The target was a bacterial acyl carrier protein: MTRDEIIAGVNEILIEGFEVEPGVLKPEADLREDLELDSLDAVDLVVALEKKFKFRIQEPDARAMKKLGDIYDYIEKRPGGRKEEKSE

The starting design was a helical minibinder of 92 residues: SPEEEELERVLEELLEAVRKIVEAGEYDAERLRKLWEQILELDFELAKRLERYFRLLIKDFPGLSDEEVREIYESIKRVIREFREEEEEAAQ

The predicted pose of the binder on its target:
């Protein structure tokens, strides 16, 4: 899955599921301050990402994601998000 | 453990808060938000299982019918029951 496909999939979730304005969807955007996601939104987003990209996000990783770019990077670098749950 | 005991207290308070909505129409959004934050801090995986019910009760409540609130209450009771059974089996 290419980075462009990841960006498109994540942004679609944010726009359609969380009503985030497309104009603020930049890698440096702060999830809490710029995208205005509260703690319910954050967990709902984790669940939506897990379903869309078919992987599990562990709590420390979820808490470490502060910016939109962190989400893109996490999904891109994880050949083993699923791998950690299934191949071990 | 102290954390397991605190989680049980929070879960009982959640059940009471939602029961009061169903049985008495006593809606307290601030109490629900506090309970959400406590559960999220105490058990991330349980928070994931409960988040959609908290979202409905906190963000969508004005639009929920009495029947929908009752269904949410039953769902919360089921998730908590299953969680407790899983915790008891893990402790054996």
């Amino acid at each position: 899955m290419t980075r462009d496909e990841i960006i498109a999939g994540v942004n679609e979730i944010l726009i359609e599921g969380f009503e985030v304005e497309p104009g603020v969807l930049k890698p440096e955007a702060d999830l809490r301050e710029d995208l205005e996601l509260d703690s319910l939104d954050a967990v709902d987003l984790v669940v939506a990402l897990e379903k869309k990209f078919k992987f599990r996000i562990q709590e420390p990783d979820a808490r470490a994601m502060k910016k939109l770019g962190d989400i893109y990077d996490y999904i891109e670098k994880r050949p083993g998000g699923r791998k950690e749950e299934k191949s071990e | 453990s102290p954390e397991e005991e605190e989680l049980e207290r929070v879960l009982e308070e959640l059940l009471e808060a939602v029961r009061k909505i169903v049985e008495a129409g006593e809606y307290d959004a601030e109490r629900l938000r506090k309970l959400w934050e406590q559960i999220l801090e105490l058990d991330f995986e349980l928070a994931k299982r409960l988040e959609r019910y908290f979202r409905l009760l906190i963000k969508d409540f004005p639009g929920l019918s009495d029947e929908e609130v009752r269904e949410i209450y039953e769902s919360i009771k089921r998730v908590i029951r299953e969680f407790r059974e899983e915790e008891e089996e893990a402790a054996q």

The site centred on a helical stretch of the target, where Leu40, Val43, Val46 and Val47 formed a hydrophobic patch beside Ser39. Around it lay the target's acidic Asp38, Asp41, Asp44 and Glu50, with Arg56, Ile57, Glu59, Ala62 and Arg63 further along the chain. The binder faced this surface with its second and third helices.

Every structure and binding outcome here was predicted, not measured. Each candidate was made from the best design so far, called the parent, and edits always refer to binder residues.

## Candidate 1: Ala24→Lys and Ile80→Val

Ala24, in helix 1, became lysine, and Ile80, in helix 4, became valine. Neither had been in steady contact with the target. The variant was predicted to bind about as well as the starting design, which remained the parent. The new side chains also stayed off the target, probably explaining the indifference.

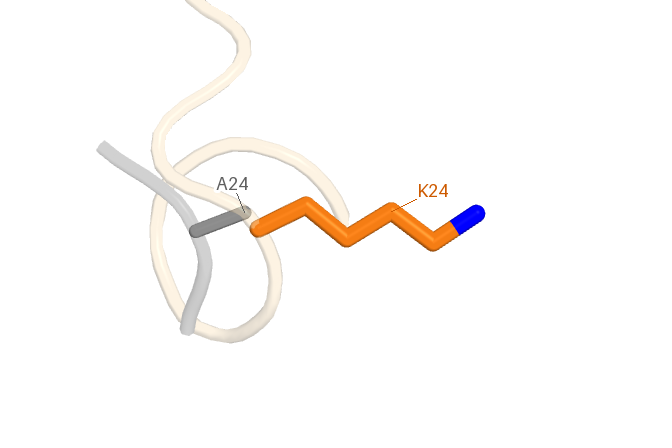
Ala24→Lys, with the old side chain gray and the new one orange; target residues are blue in close-ups, but none is near enough here. These views use one predicted model apiece and draw its polar contacts as dashes; the description keeps to bonds found in a majority of the models.

## Candidate 2: Glu30→Arg

This edit reversed the charge of a helix 2 residue that had no partner on the target. Here Glu30→Arg kept predicted binding steady and was not retained. Arg30 found no partner either, so an added positive charge apparently did little by itself, even against an acidic site. Binder Arg55 lost its hydrogen bond to the backbone of target Leu40 at no evident cost.

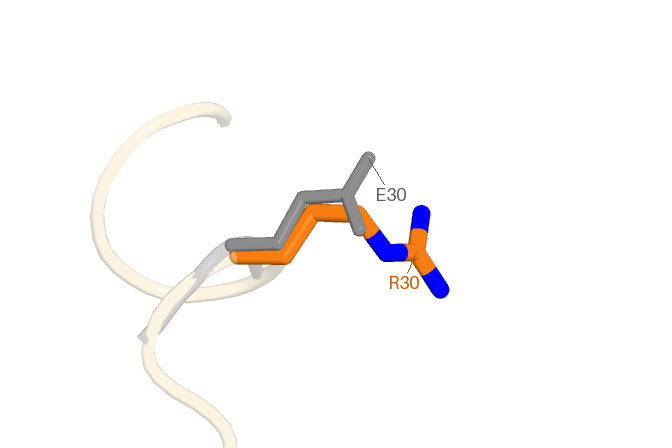
Glu30→Arg, with no target residue close enough to draw.

## Candidate 3: Phe44→Lys and Lys48→Asp

In helix 3, Phe44 had rested against target Glu59 and Ala62. Lys48 had lain across target Val43 and Val47, forming a salt bridge with target Glu50 while close to the like charge of target Arg56. Checked in silico, the pair looked like a severe downgrade and was discarded.

The variant could not be placed reliably on the target, so its contacts were unknown. Losing the aromatic ring and putting a carboxylate near target Glu50 could each have hurt.

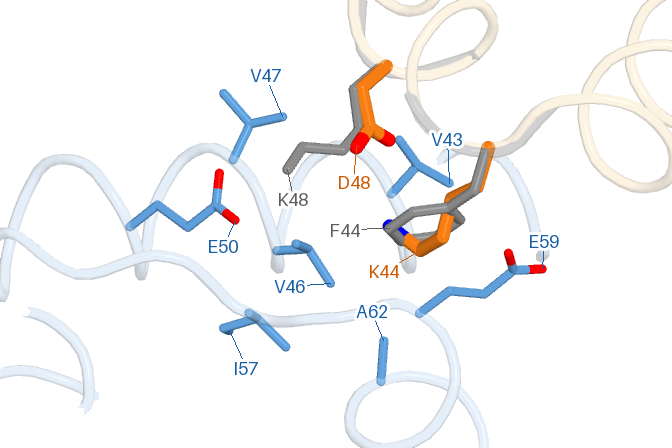
Lys48→Asp and Phe44→Lys, laid onto the parent's pose near target Val43, Val47, Glu50, Glu59 and Ala62.

## Candidate 4: Arg55→Lys and Glu68→Asp

Arg55, in helix 3, had formed salt bridges with target Asp41 and Asp44 and a hydrogen bond to the backbone of target Leu40. Glu68, in helix 4, had no lasting contact. The computed binding outlook was positive, and both edits passed into the new parent.

Lys55 kept only the packing and salt bridge with target Asp44. Binder Lys48 left target Val43 and hydrogen-bonded to the backbone of target Ile57, while binder Phe54 met target Leu40. The slimmer lysine may have let helix 3 settle differently, although neither edit was tested alone.

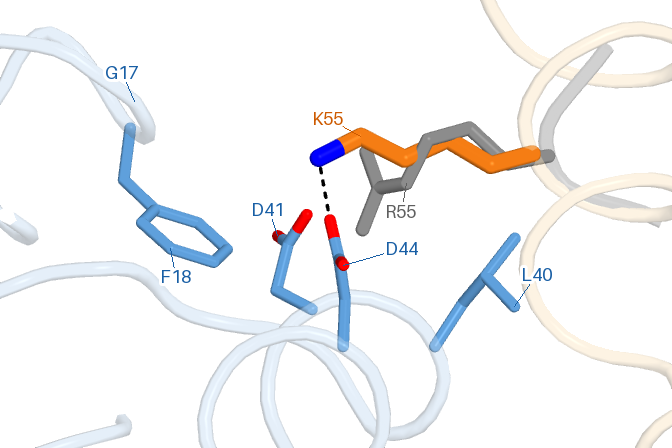
Arg55→Lys beside target Gly17, Phe18, Leu40, Asp41 and Asp44.

## Candidate 5: Glu37→Tyr

Glu37, in helix 2, had hydrogen-bonded to target Ser39. With tyrosine there, modelled affinity seemed lower than the parent's, and the edit was dropped. Tyr37 only grazed that serine, and packing was lost between binder Leu40 and target Val43, and between binder Phe54 and target Leu40. New salt bridges, from binder Glu41 to target Arg63 and binder Lys55 to target Asp41, apparently did not compensate.

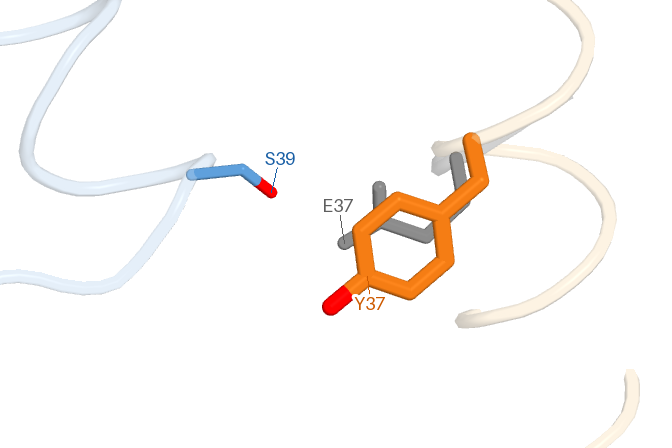
Glu37→Tyr beside target Ser39.

## Candidate 6: Arg33→Tyr and Glu51→Trp

In the parent, Arg33 of helix 2 had paired with target Asp38. Glu51 of helix 3 had lain against target Val43, Asp44 and Val47, its negative charge near the aspartate's. This variant was predicted to bind worse and was set aside.

Tyr33 hydrogen-bonded to target Ser39 and touched target Leu40, and Trp51 covered the same residues as the glutamate. Binder Lys48, however, lost its hold on target Val47 and Ile57. The bulky indole may have displaced it, but the two edits' effects could not be separated.

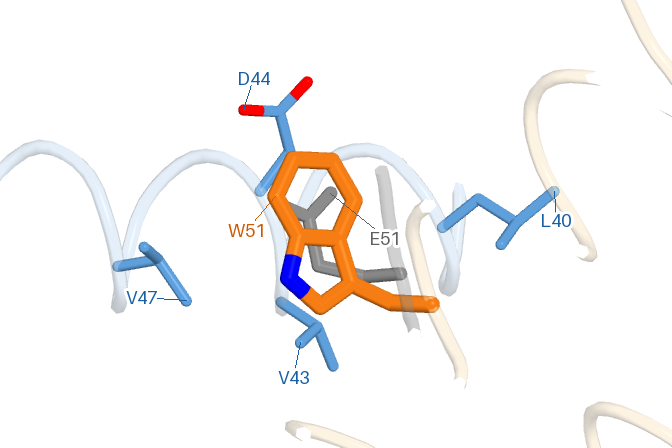
Glu51→Trp against target Leu40, Val43, Asp44 and Val47.

## Candidate 7: Trp36→Phe and Phe44→His

Trp36, in helix 2, had covered target Ser39, Leu40 and Val43 and hydrogen-bonded to the serine. Phe44 had contacted target Glu59 and Ala62. Here the edits lowered predicted binding sharply, and the parent stood.

Phe36 preserved the packing but, lacking the indole NH, lost the hydrogen bond. The more polar His44 missed target Ala62, and binder Lys48 came away from target Val47, Glu50 and Ile57. Aromatic character alone was seemingly insufficient at one or both positions.

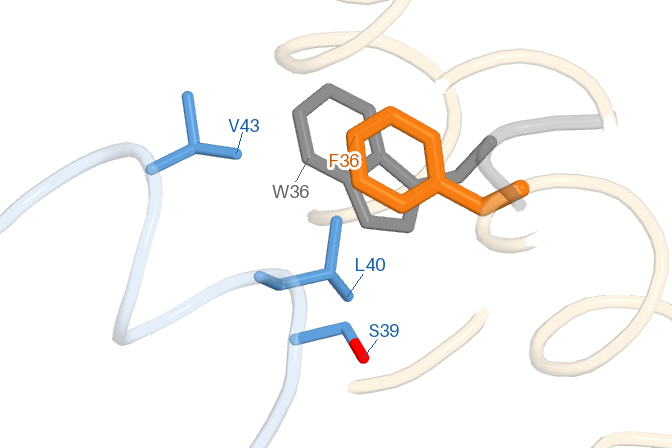
Trp36→Phe against target Ser39, Leu40 and Val43.

## Candidate 8: Glu51→Val

Valine replaced the glutamate that had sat on target Val43 and Val47 and against the like-charged target Asp44. In silico this looked like an upgrade, and the candidate became the parent.

Val51 nestled against target Leu40, Val43 and Asp44. Binder Lys55 gained a salt bridge to target Asp41 and binder Lys48 packed against target Glu50, though binder Phe54 left target Leu40. A small hydrophobic side chain probably helped by removing charge repulsion and by sparing a carboxylate from burial on a greasy patch.

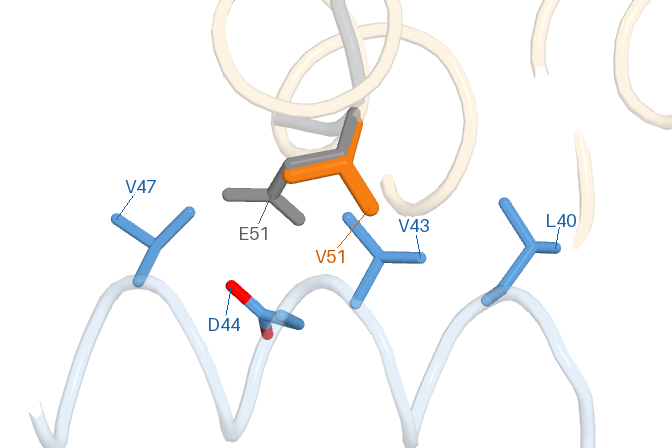
Glu51→Val against target Leu40, Val43, Asp44 and Val47.

## Candidate 9: Arg52→Pro

Proline replaced Arg52, a helix 3 residue without a steady target contact. The predicted outlook for binding was neutral, and the parent was kept. Pro52 did not engage the target either. Proline usually destabilizes a helix, so this result should not be read as evidence that folding would be unaffected.

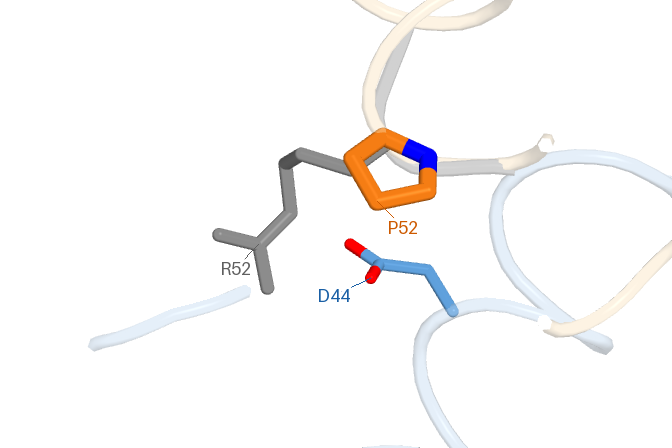
Arg52→Pro near target Asp44.

## Candidate 10: Trp36→Ile and Val51→Met

Trp36 had hydrogen-bonded to target Ser39 and shared target Leu40 and Val43 with Val51, which also touched target Asp44. The variant's computed affinity appeared far lower than the parent's, and it was rejected.

Ile36 scarcely reached target Leu40. Met51 kept the valine's contacts and added target Val47, while binder Lys55 lost its bridge to target Asp41. The missing indole seemed the likelier cause, though methionine was never tried alone.

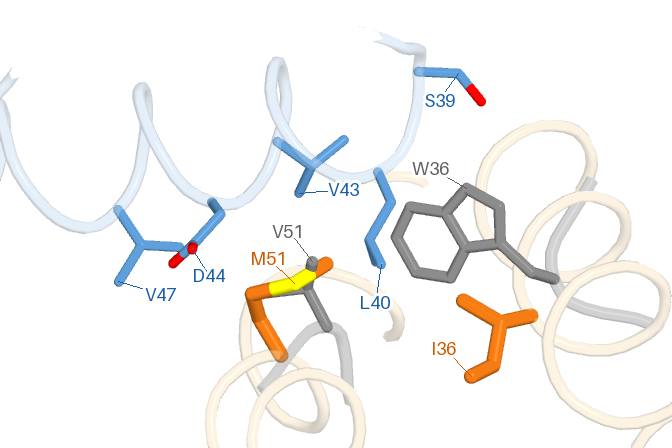
Val51→Met and Trp36→Ile facing target Ser39, Leu40, Val43, Asp44 and Val47.

## Candidate 11: Arg31→Leu

Arg31, in helix 2, had made no persistent contact with the target. The leucine variant was expected to bind much like the parent and was not adopted. Leu31 likewise stayed clear, presumably leaving its hydrophobic surface nothing on the target to cover.

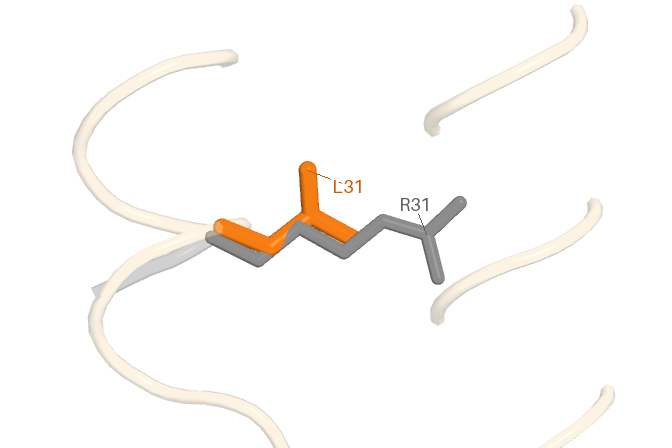
Arg31→Leu, with no target residue near enough to show.

## Candidate 12: Phe44→Val

This edit replaced the ring that had leaned on target Glu59 and Ala62 with a short, branched side chain. Here Phe44→Val greatly lowered modelled binding and was discarded.

Val44 reached only target Glu59, and binder Lys48 lost its packing on target Glu50 and its hydrogen bond to the backbone of target Ile57. As a single edit, this isolated the importance of Phe44. The ring probably both filled the space by target Ala62 and helped seat the lysine one helical turn away.

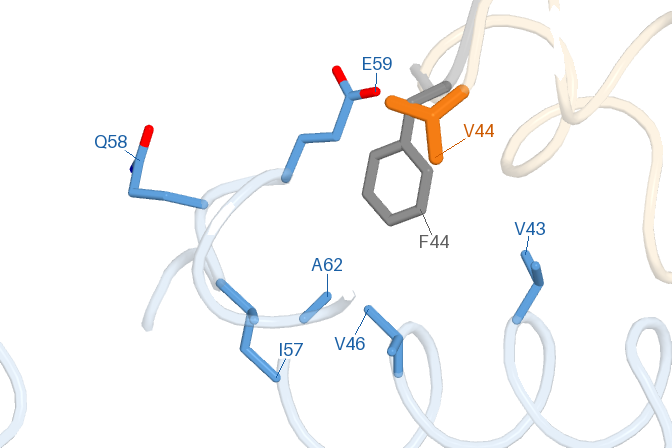
Phe44→Val among target Val43, Val46, Ile57, Gln58, Glu59 and Ala62.

## Candidate 13: Arg33→Tyr and Lys48→Ile

Arg33 had paired with target Asp38, while Lys48 had engaged target Val47, Glu50 and the Ile57 backbone. Checked computationally, the candidate looked like a downgrade and went no further.

Tyr33 lay against target Asp38 and hydrogen-bonded to target Ser39, which lost its bond to binder Glu37. Ile48 touched target Val43, Val46 and Val47 but could not replace lysine's polar bonds. That trade may have been costly, although Tyr33, also present in candidate 6, could have shared the blame.

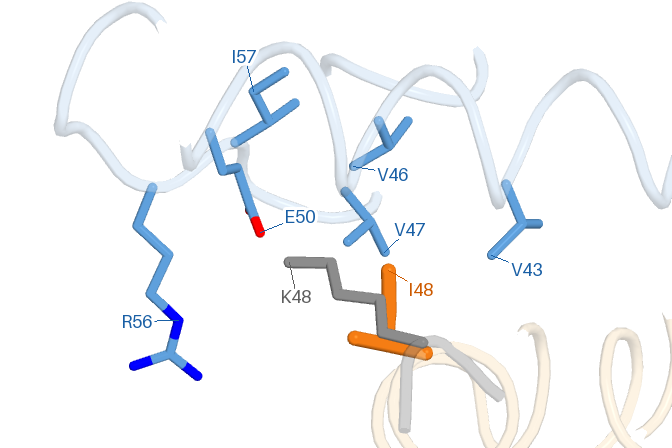
Lys48→Ile among target Val43, Val46, Val47, Glu50, Arg56 and Ile57.

## Candidate 14: Arg33→Lys

Lysine replaced the arginine that had formed a salt bridge with target Asp38. The computed outlook was neutral, leaving the parent unchanged. Lys33 made no steady contact, which suggested that this bridge contributed little, as is common for ion pairs exposed to water.

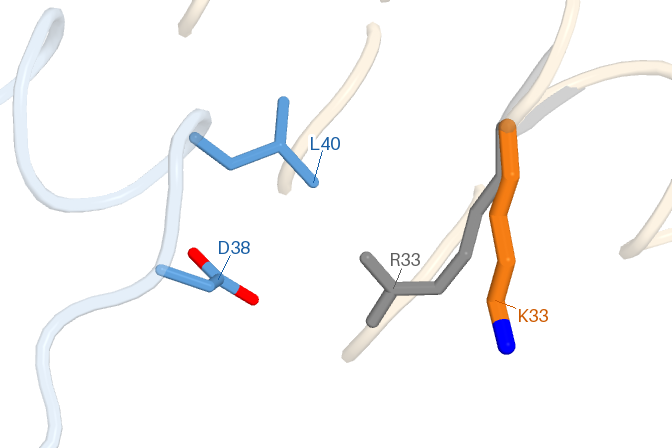
Arg33→Lys near target Asp38 and Leu40.

## Candidate 15: Arg52→Lys

This edit preserved the charge of Arg52, which had no regular target partner. Predicted affinity seemed about the same as the parent's, and the edit was not kept. Lys52 also stayed free of the target, consistent with the tolerance of proline there. A new contact between binder Lys55 and target Leu40 brought no evident gain.

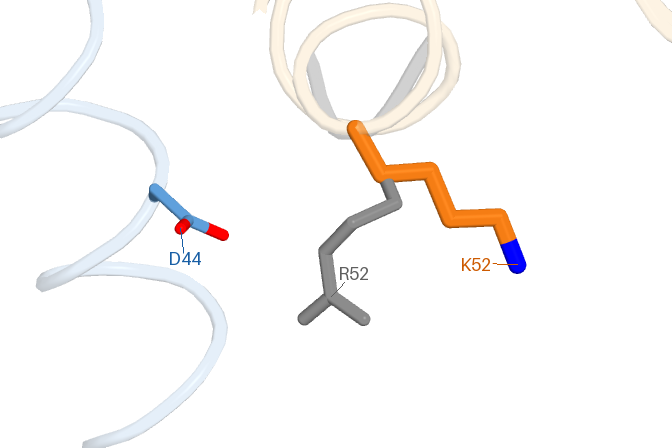
Arg52→Lys near target Asp44.

## Candidate 16: Trp36→Val and Val51→Met

Both original residues had covered target Leu40 and Val43, with Trp36 also bonding to target Ser39. This variant was predicted to bind far worse, so the parent remained.

Val36 only brushed target Leu40, while Met51 matched the contacts of Val51. Binder Phe44 gained target Val46, but binder Lys55 again lost target Asp41. As in candidate 10, a short branched residue apparently could not stand in for the broad indole.

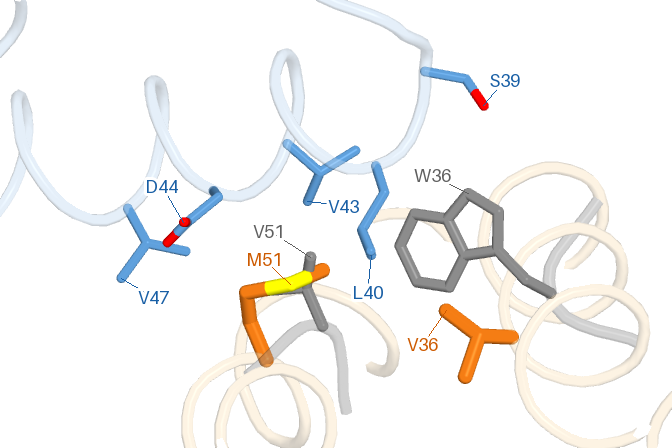
Val51→Met and Trp36→Val facing target Ser39, Leu40, Val43, Asp44 and Val47.

## Candidate 17: Lys59→His

Lys59, in helix 3, had formed salt bridges with target Asp38 and Asp41 and rested on target Leu40. Here histidine held computed binding roughly steady and was not carried forward.

His59 stayed on target Leu40 and hydrogen-bonded to target Asp38, which lost its bridge to binder Arg33. Binder Phe54 and Lys55 both gained contact with target Leu40, so added packing may have offset the lost ion pairs.

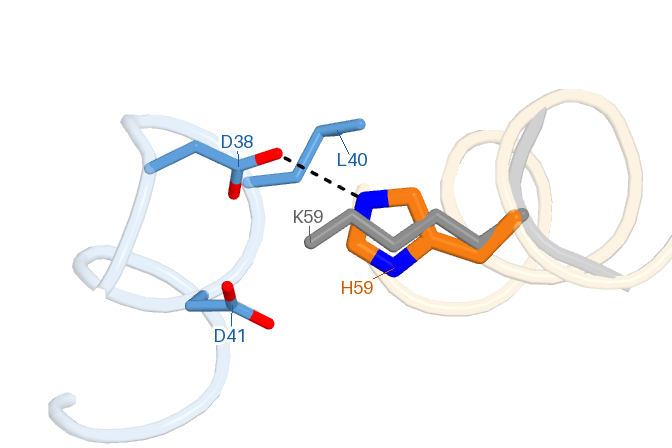
Lys59→His beside target Asp38, Leu40 and Asp41.

## Candidate 18: Trp36→Tyr and Val51→Tyr

Tyrosines replaced Trp36, which had touched target Ser39, Leu40 and Val43, and Val51, which had touched target Leu40, Val43 and Asp44. In silico the pair looked like a large downgrade and was rejected.

Tyr36 kept the hydrophobic contacts, but neither it nor binder Glu37 bonded to target Ser39. Tyr51 exchanged target Leu40 for Val47, and binder Lys48 lost its packing on target Glu50 and its bond to target Ile57. The lost hydrogen bonds, extra bulk at binder position 51, or both could have been responsible.

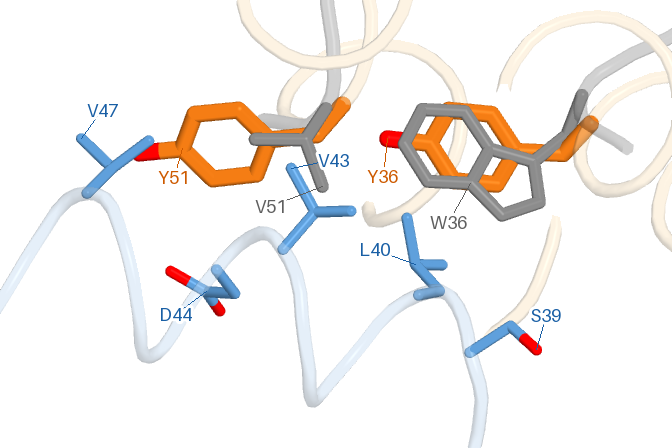
Val51→Tyr and Trp36→Tyr facing target Ser39, Leu40, Val43, Asp44 and Val47.

## The resulting design and the target's preferences

Candidate 8, carrying Glu51→Val, Arg55→Lys and Glu68→Asp, was the best overall. It had a confidently modelled interface and was predicted to bind far better than the starting design.

Its sequence was: SPEEEELERVLEELLEAVRKIVEAGEYDAERLRKLWEQILELDFELAKRLVRYFKLLIKDFPGLSDEDVREIYESIKRVIREFREEEEEAAQ

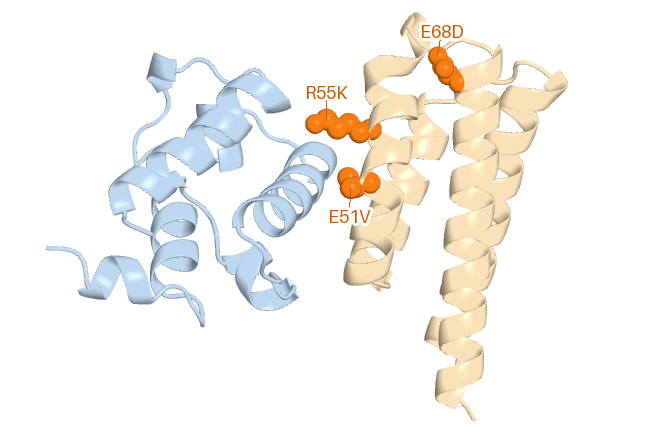
The whole final complex, with the target pale blue, the binder pale orange and the side chains that differ from the start as orange spheres.

The predictions favored a binder that covered target Leu40 and Val43 with hydrophobic side chains while hydrogen-bonding to target Ser39. Tryptophan at binder position 36 did both, and every candidate lacking it fared far worse, though each carried a second edit. Binder position 44 favored a large nonpolar ring reaching target Ala62. Position 51 favored compact valine over glutamate; larger residues there appeared only in unsuccessful pairs. Binder Leu40 and Ile58 added packing but were never varied.

Around that core, the predictions favored binder Glu37 as a hydrogen-bond acceptor for target Ser39 and, less certainly, Lys48 for target Glu50 and the Ile57 backbone, and Lys55 for target Asp41 and Asp44. Binder position 33 tolerated lysine and position 59 histidine, while edits confined to noncontacting positions changed little. The changes to avoid, on these predictions, were shrinking the aromatic anchors, giving up the hydrogen bonds to target Ser39, and placing an acidic side chain against the target's carboxylates.